The target, a YD repeat protein from Leptotrichiaceae (possibly one domain of it): MSEYLSDKPKKLIIKDKNGNIKNYQEFEHNNNGDPIYYKKVENERTTVELTYEYEYDEIGRKKVTKIADLITDNITIMEYEY

The starting antibody Fv: VH: QVQLQESGPGLVAPSQSLSITCTVSGFSLSSFDVNWVRQPPGKGLEWLGMIGPFDYKGYNSALKSRLSISKDNSKSQVFLKMNSLHTDDTARYYCARDQNAALDYWGQGTTLTVSS VL: DIVLTQSPASLSASVGETVTITCRASGNIDDFLAWYQQKQGKSPQLLVYYADDLEDGVPSRFSGSGSGTQYSLKINSLQPDDFGSYYCQHNYRPPFTFGGGTKLEIK

Predicted complex (target, then binder):
């Protein structure tokens, strides 16, 4: 049975010994449980920020994944053959 | 408790391929980057590459045509593959966890010898 | 690629002395610099991250400093346990290169 609600975490927060938050990650997923957004912050600076788009075949398998790197503006396209 | 452990073939012939497995515990590969680093005998540390939570990857520029890093989150394993081995690839190979833009936990390393 | 030039390549000092090891980056790395200690036959151990933040459990006689392209590791009041090799590494953008290392011998 597929579920359309994700139970995956939306944030991972890393506190130092003084309770300060200098590092964290943010996640978003679509109803298939595949990531659509990822952000990493290190030393208060965004070091990774990605968006994902998918095409699925008629039985729900990935046909195409497009990854956009928002920091570098690079695009990666992955195509799958079954 | 965070741990990383490398396992590999030990001895491989030139021109063949290498596969080393890093098995991790105490943290999730869905949340942390893992890096690969090697050290030839008597020499310094050389960064090989890394893999992040959602297949974000980086590779050493001089080696990237021969390297492939992948992982299986459900098995807590990271894989390093290297093709077209040379005797210069003889080294101790480490995997290490990245936190705070630094490698805070390292495996004990596994030695690869490339020899006829 | 950003190249880290580490100096000196080797150095010898007495217990109780203070030493400084330097790491020069070929471009700005914005404090994304780490220092590691490696004792003979052991895996490296993290000392400092973000240029000047001390890893938990590392003695306070170790300190990092610097910014931009110039970074240093200072070891106050050297102890016998401090001998070994020291490496800097940047984590600014891939490849995350290491410096060439500094071998520290205690007299």
């Amino acid at each position: 049975m597929s579920e359309y609600l994700s139970d995956k975490p939306k944030k991972l927060i890393i506190k130092d010994k003084n309770g300060n938050i200098k590092n964290y990650q943010e996640f978003e997923h679509n109803n298939n449980g595949d990531p659509i957004y990822y952000k990493k912050v290190e030393n208060e600076r965004t070091t990774v920020e990605l968006t994902y788009e998918y095409e699925y075949d008629e039985i729900g398998r990935k046909k195409v994944t497009k990854i956009a790197d928002l920091i570098t503006d690079n695009i990666t396209i992955m195509e799958y053959e079954y | 408790q965070v741990q990383l452990q490398e396992s590999g073939p030990g001895l491989v012939a030139p021109s063949q391929s290498l596969s080393i497995t890093c098995t991790v515990s105490g943290f999730s590969l869905s949340s942390f980057d893992v890096n690969w680093v090697r050290q030839p005998p008597g020499k310094g540390l050389e960064w090989l590459g890394m893999i992040g939570p959602f297949d974000y990857k980086g590779y050493n520029s001089a080696l990237k045509s021969r390297l492939s890093i992948s992982k299986d989150n459900s098995k807590s394993q990271v894989f390093l593959k290297m093709n077209s081995l040379h005797t210069d690839d003889t080294a101790r190979y480490y995997c290490a966890r990245d936190q705070n833009a630094a490698l805070d936990y390292w495996g004990q390393g596994t030695t690869l010898t490339v020899s006829s | 690629d950003i190249v880290l030039t580490q100096s000196p390549a080797s150095l010898s000092a007495s217990v109780g002395e203070t030493v400084t090891i330097t790491c020069r980056a070929s471009g700005n790395i914005d404090d994304f610099l780490a220092w590691y200690q490696q004792k003979q036959g052991k895996s490296p151990q993290l000392l400092v991250y973000y240029a000047d933040d001390l890893e938990d459990g590392v003695p306070s006689r170790f300190s990092g400093s610097g910014s931009g392209t110039q970074y240093s590791l200072k070891i106050n009041s050297l102890q016998p346990d401090d001998f070994g090799s020291y490496y800097c590494q940047h984590n600014y953008r891939p490849p995350f290169t290491f410096g060439g290392g500094t071998k520290l011998e205690i007299k």

The site lies mainly on the target's strands. The heavy chain covers a largely hydrophobic patch (F27, P35, Y38, V48, L50, Y52) and pairs its D33 with target K40. The light chain meets a more polar stretch (K22, N23, E42, N43, R45).

Residues labelled heavy or light belong to the antibody and are numbered sequentially along each chain; the others belong to the target. All structures and outcomes here are computer predictions, not measurements.

## Round 1: light 50

Light Y50→N leaves predicted affinity about the same. The CDR-L2 tyrosine lies against E42 and N43 and hydrogen-bonds to N23 and the N43 backbone. The shorter asparagine keeps only a contact with N43, and the contacts do not explain why this costs so little. The starting design remains the current lead.

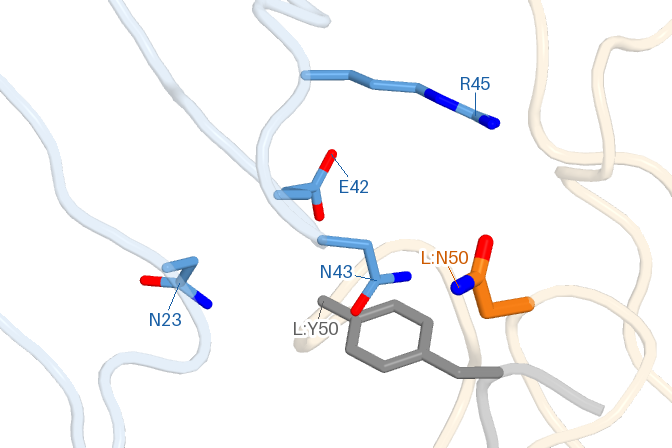
Light Y50→N near target N23, E42, N43 and R45, with the old side chain gray, the new one orange and target residues blue. In every panel, a dashed line is a polar contact in that particular model; the text follows the consensus of the predictions, so the two can differ.

## Round 2: light 32

With light F32→L, the modelled interaction holds steady. The CDR-L1 ring rests against E42, N43, R45 and T47, whereas leucine only grazes this surface. New contacts elsewhere, including a hydrogen bond from light Y49 to K22, may compensate. The mutation is not kept.

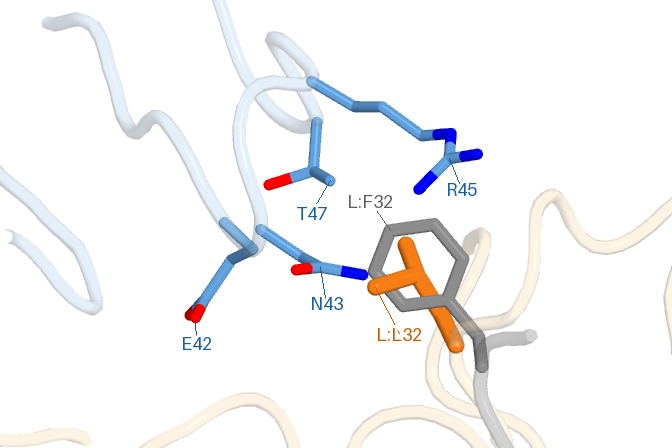
Light F32→L beside target E42, N43, R45 and T47.

## Round 3: heavy 32

Heavy F32→R raises predicted affinity and becomes the current lead. The CDR-H1 phenylalanine has no lasting target contact, and arginine merely brushes L12, I14 and Q25, so the benefit may be indirect. Heavy P53 and F54 gain contacts with F27 and H29 respectively, and heavy D98 forms a salt bridge with K40, although light D30 loses its bridge to R45.

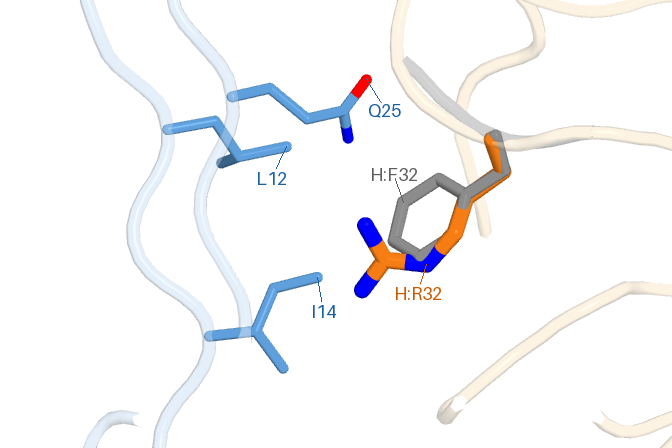
Heavy F32→R near target L12, I14 and Q25.

## Round 4: heavy 56 and light 56

Heavy Y56→W with light D56→E underperforms badly in silico, and both are discarded. In the current lead, the CDR-H2 tyrosine covers V48 and L50, while the CDR-L2 aspartate pairs with K17. The variant cannot be placed reliably on the target. Both mutations preserve the general chemistry but add size, so either might spoil a close fit.

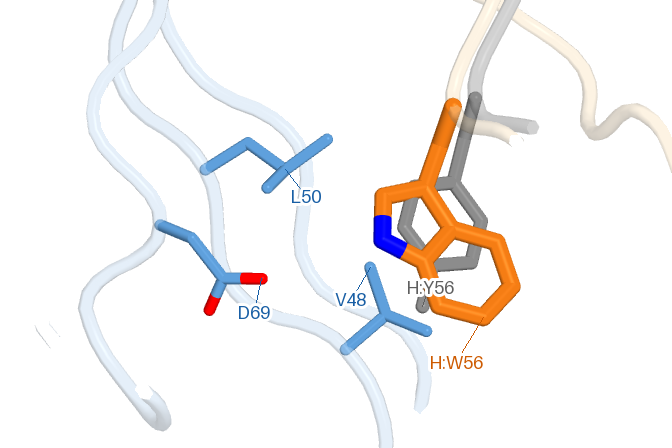
Heavy Y56→W with target V48, L50 and D69.

## Round 5: heavy 53 and light 32

Predicted affinity falls sharply when heavy P53→Q accompanies light F32→L, and the pair is dropped. No dependable binding mode emerges. Because the leucine is tolerated in round 2, suspicion falls on the glutamine, which replaces a rigid CDR-H2 residue nestled against F27 and Y38 with a flexible, polar one. It is not tested alone, however.

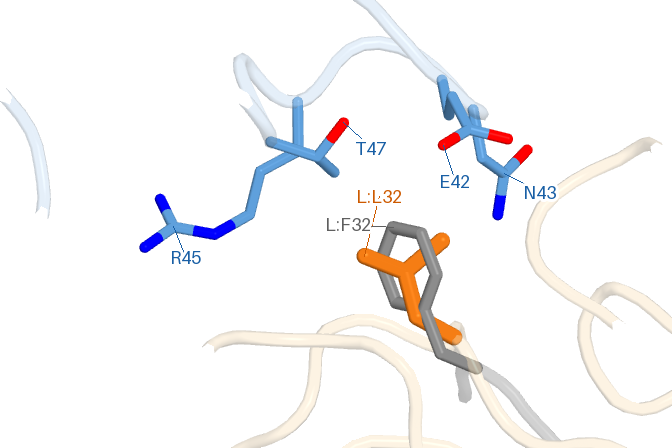
Light F32→L with target E42, N43, R45 and T47.

## Round 6: light 92

The modelled interaction gets stronger with light Y92→W, which joins the current lead. By this stage the CDR-L3 tyrosine has no consistent target contact. Tryptophan reaches R45, and the salt bridge from light D30 to R45 returns. A broad aromatic ring suits arginine's long, flat-tipped side chain and may hold it in place for the acid.

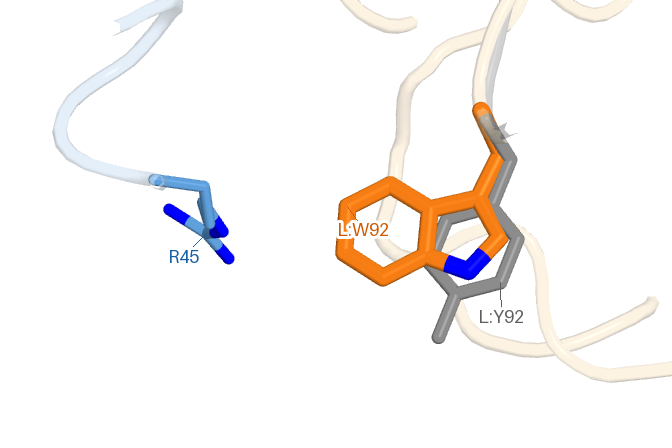
Light Y92→W beside target R45.

## Round 7: light 32

Light F32→D causes a large drop in predicted affinity and is rejected. The ring's contacts with E42, N43, R45 and T47 give way to an uncertain binding mode. Since leucine is tolerated here, the likely problem is a negative charge close to E42, rather than loss of the ring itself.

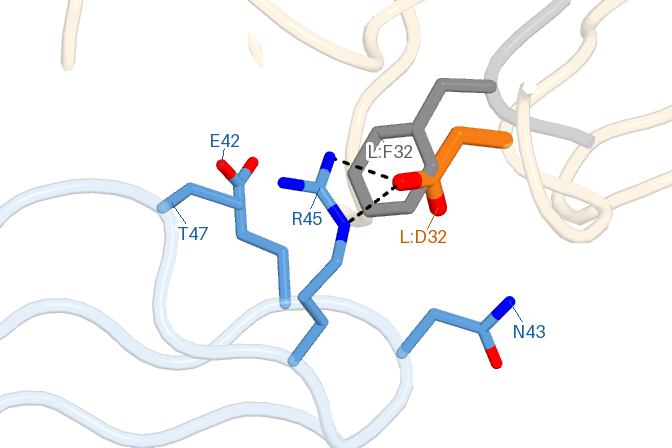
Light F32→D with target E42, N43, R45 and T47.

## Round 8: heavy 32

Heavy R32→K performs on a par with the current lead in silico, so arginine stays. Arginine just skims I14, and lysine has no persistent contact. Their shared positive charge or flexibility may matter more than any particular contact.

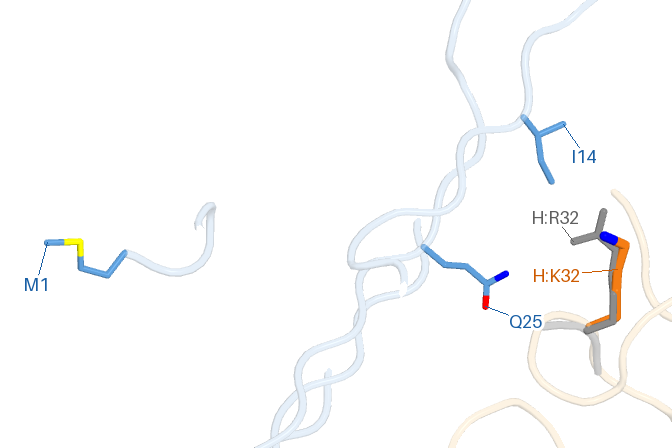
Heavy R32→K near target M1, I14 and Q25.

## Round 9: heavy 54 and light 32

Together, heavy F54→P and light F32→L outperform the current lead in silico, and both are carried forward. The CDR-H2 proline retains P35, Y38 and Y52 but gives up F27 and H29, while the leucine keeps only E42. Light Y49 and Y50 gain hydrogen bonds to K22, and heavy A101 settles against E42, though heavy D98 loses its bridge to K40.

Proline may stiffen the loop, and smaller side chains may let the antibody seat differently. The neutral result in round 2 points toward the proline, but it is never tested alone.

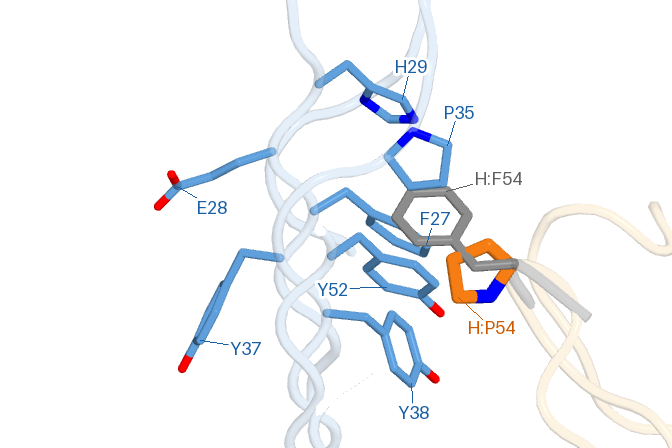
Heavy F54→P among target F27, H29, P35, Y38 and Y52.

## Round 10: heavy 31 and light 30

Predicted affinity rises with heavy S31→L and light D30→E, and the pair enters the current lead. In CDR-H1, leucine preserves serine's backbone hydrogen bond to Q25 and adds hydrophobic contact with P9, L12 and F27, while heavy P53 lets go of F27. In CDR-L1, glutamate maintains the salt bridge to R45 and adds a backbone hydrogen bond with it. Either mutation, or both, could supply the gain.

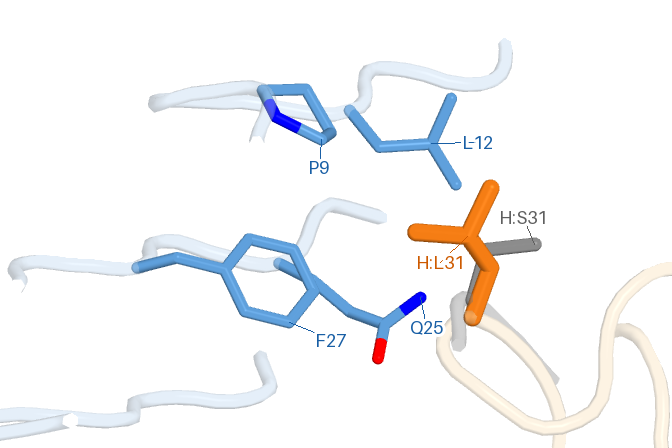
Heavy S31→L beside target P9, L12, Q25 and F27.

## Round 11: heavy 31 and heavy 98

Heavy L31→G with heavy D98→I makes the modelled interaction much weaker, and neither is kept. Glycine retains the backbone bond to Q25 but abandons P9, L12 and F27. In CDR-H3, isoleucine removes a negative charge that sits uncomfortably near E42, yet it makes only glancing contact with K40. Any relief from repulsion appears outweighed, whether by the vacated hydrophobic patch or by isoleucine's charged surroundings.

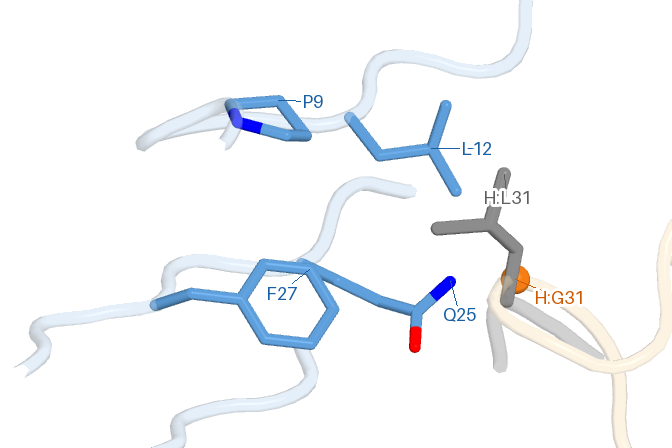
Heavy L31→G with target P9, L12, Q25 and F27.

## Round 12: heavy 100

Heavy N100→K lowers predicted affinity, so asparagine stays. This CDR-H3 residue hydrogen-bonds to N23, whereas lysine only brushes N23 and E42 and forms no salt bridge. Light Y49 also loses its bond to K22. A compact amide seems to fit better than a long, positive side chain.

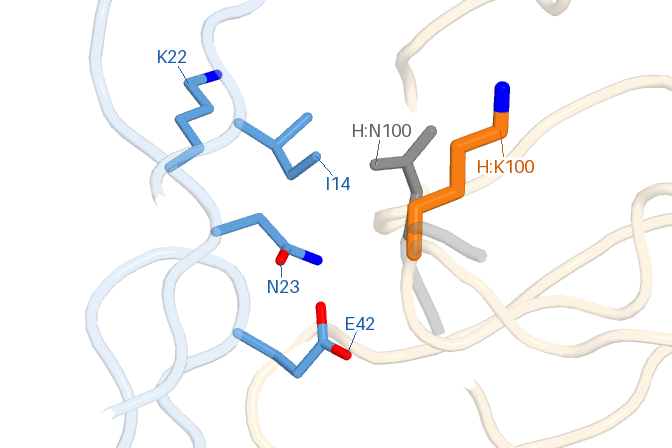
Heavy N100→K near target K22, N23 and E42.

## Round 13: light 31 and light 32

Combining light D31→Y and light L32→K sends predicted affinity steeply down, and the current lead stands. The variant has no trustworthy placement on the target. Tyrosine cannot reproduce the aspartate's salt bridge to R45, and lysine puts a positive charge near that arginine where leucine had rested against E42. Either could be responsible.

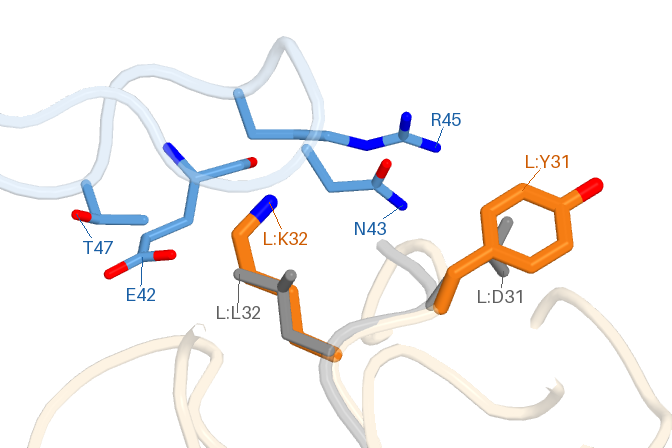
Light L32→K and D31→Y, overlaid on the earlier design's pose, with target E42, N43, R45 and T47.

## Round 14: heavy 32

The modelled interaction weakens with heavy R32→I, which is set aside. Arginine's faint contacts with L12, I14 and Q25 disappear. Farther away, heavy A101 and light L32 lose contact with E42, and light Y50 loses its bond to N23, which heavy Q99 now engages. Both hydrophobic residues tried here trail arginine while lysine matches it, suggesting an indirect benefit from a flexible, positive side chain.

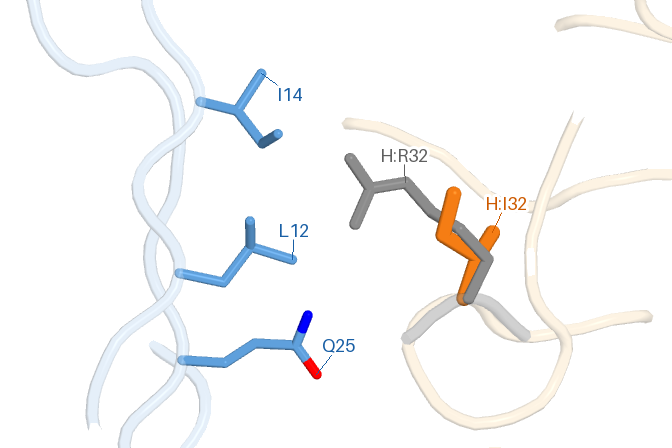
Heavy R32→I near target L12, I14 and Q25.

## Round 15: heavy 31 and light 49

Heavy L31→N plus light Y49→N falls far short of the current lead in silico and is discarded. Heavy N31 keeps L12 and the backbone bond to Q25 but loses P9 and F27. Light N49, a framework residue, no longer bonds to K22, and neighbouring light Y50 loses hydrogen bonds to E42 and the K22 backbone. Both regions suffer, so the blame cannot be divided.

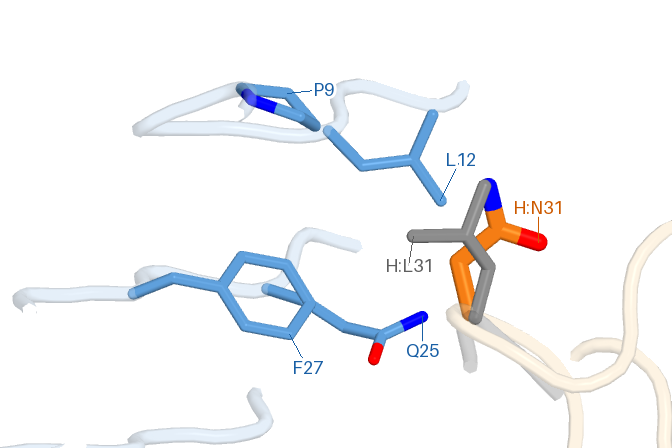
Heavy L31→N with target P9, L12, Q25 and F27.

## Round 16: heavy 100 and light 92

Heavy N100→H with light W92→Y reduces predicted affinity, and neither is adopted. Histidine trades the hydrogen bond to N23 for contact with K22. Tryptophan covers R45 and T47, whereas tyrosine only skims T47; light D31 also loses its bridge to R45, and light R93 its contact with I71. Rounds 6 and 12 suggest that both mutations could contribute.

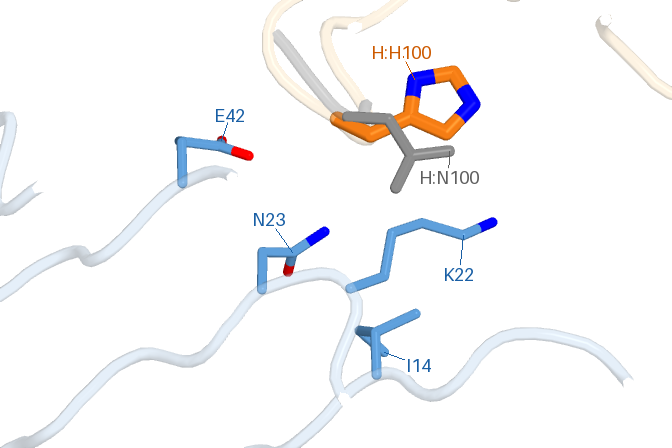
Heavy N100→H near target K22, N23 and E42.

The best design is the one from round 10, carrying heavy S31→L, F32→R and F54→P with light D30→E, F32→L and Y92→W. It far outperforms the start in silico, and its interface is predicted with confidence.

Its sequence: VH: QVQLQESGPGLVAPSQSLSITCTVSGFSLSLRDVNWVRQPPGKGLEWLGMIGPPDYKGYNSALKSRLSISKDNSKSQVFLKMNSLHTDDTARYYCARDQNAALDYWGQGTTLTVSS VL: DIVLTQSPASLSASVGETVTITCRASGNIEDLLAWYQQKQGKSPQLLVYYADDLEDGVPSRFSGSGSGTQYSLKINSLQPDDFGSYYCQHNWRPPFTFGGGTKLEIK

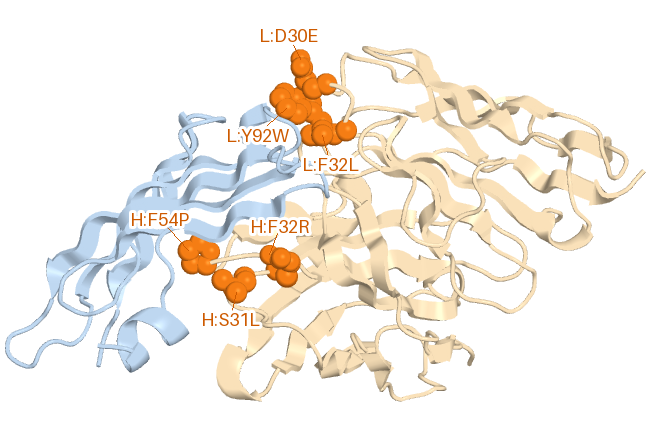
The final complex, with the target pale blue, the antibody pale orange and side chains that differ from the start as orange spheres.

The predictions favor nonpolar cover over the target's hydrophobic surface: leucine at heavy 31 for P9, L12 and F27, prolines at heavy 53 and 54 around Y38, and tyrosine at heavy 56 for V48 and L50. Support for these comes from paired mutations. Single mutations favor arginine or lysine at heavy 32, despite little direct contact.

On the polar side, the favored arrangement surrounds R45 with acids at light 30 and 31 and tryptophan at light 92. Heavy D33 pairs with K40 (though it is never varied), heavy N100 bonds to N23, and light Y49 bonds to K22. Light 50 accepts asparagine in the starting design, and light 32 suits leucine or phenylalanine.

The predictions argue against charge at light 32, especially an acid, against hydrophobic residues at heavy 32, and against longer or bulkier replacements for heavy N100. They also caution against small or polar residues at heavy 31, glutamine at heavy 53, and enlarging heavy 56 and light 56 together.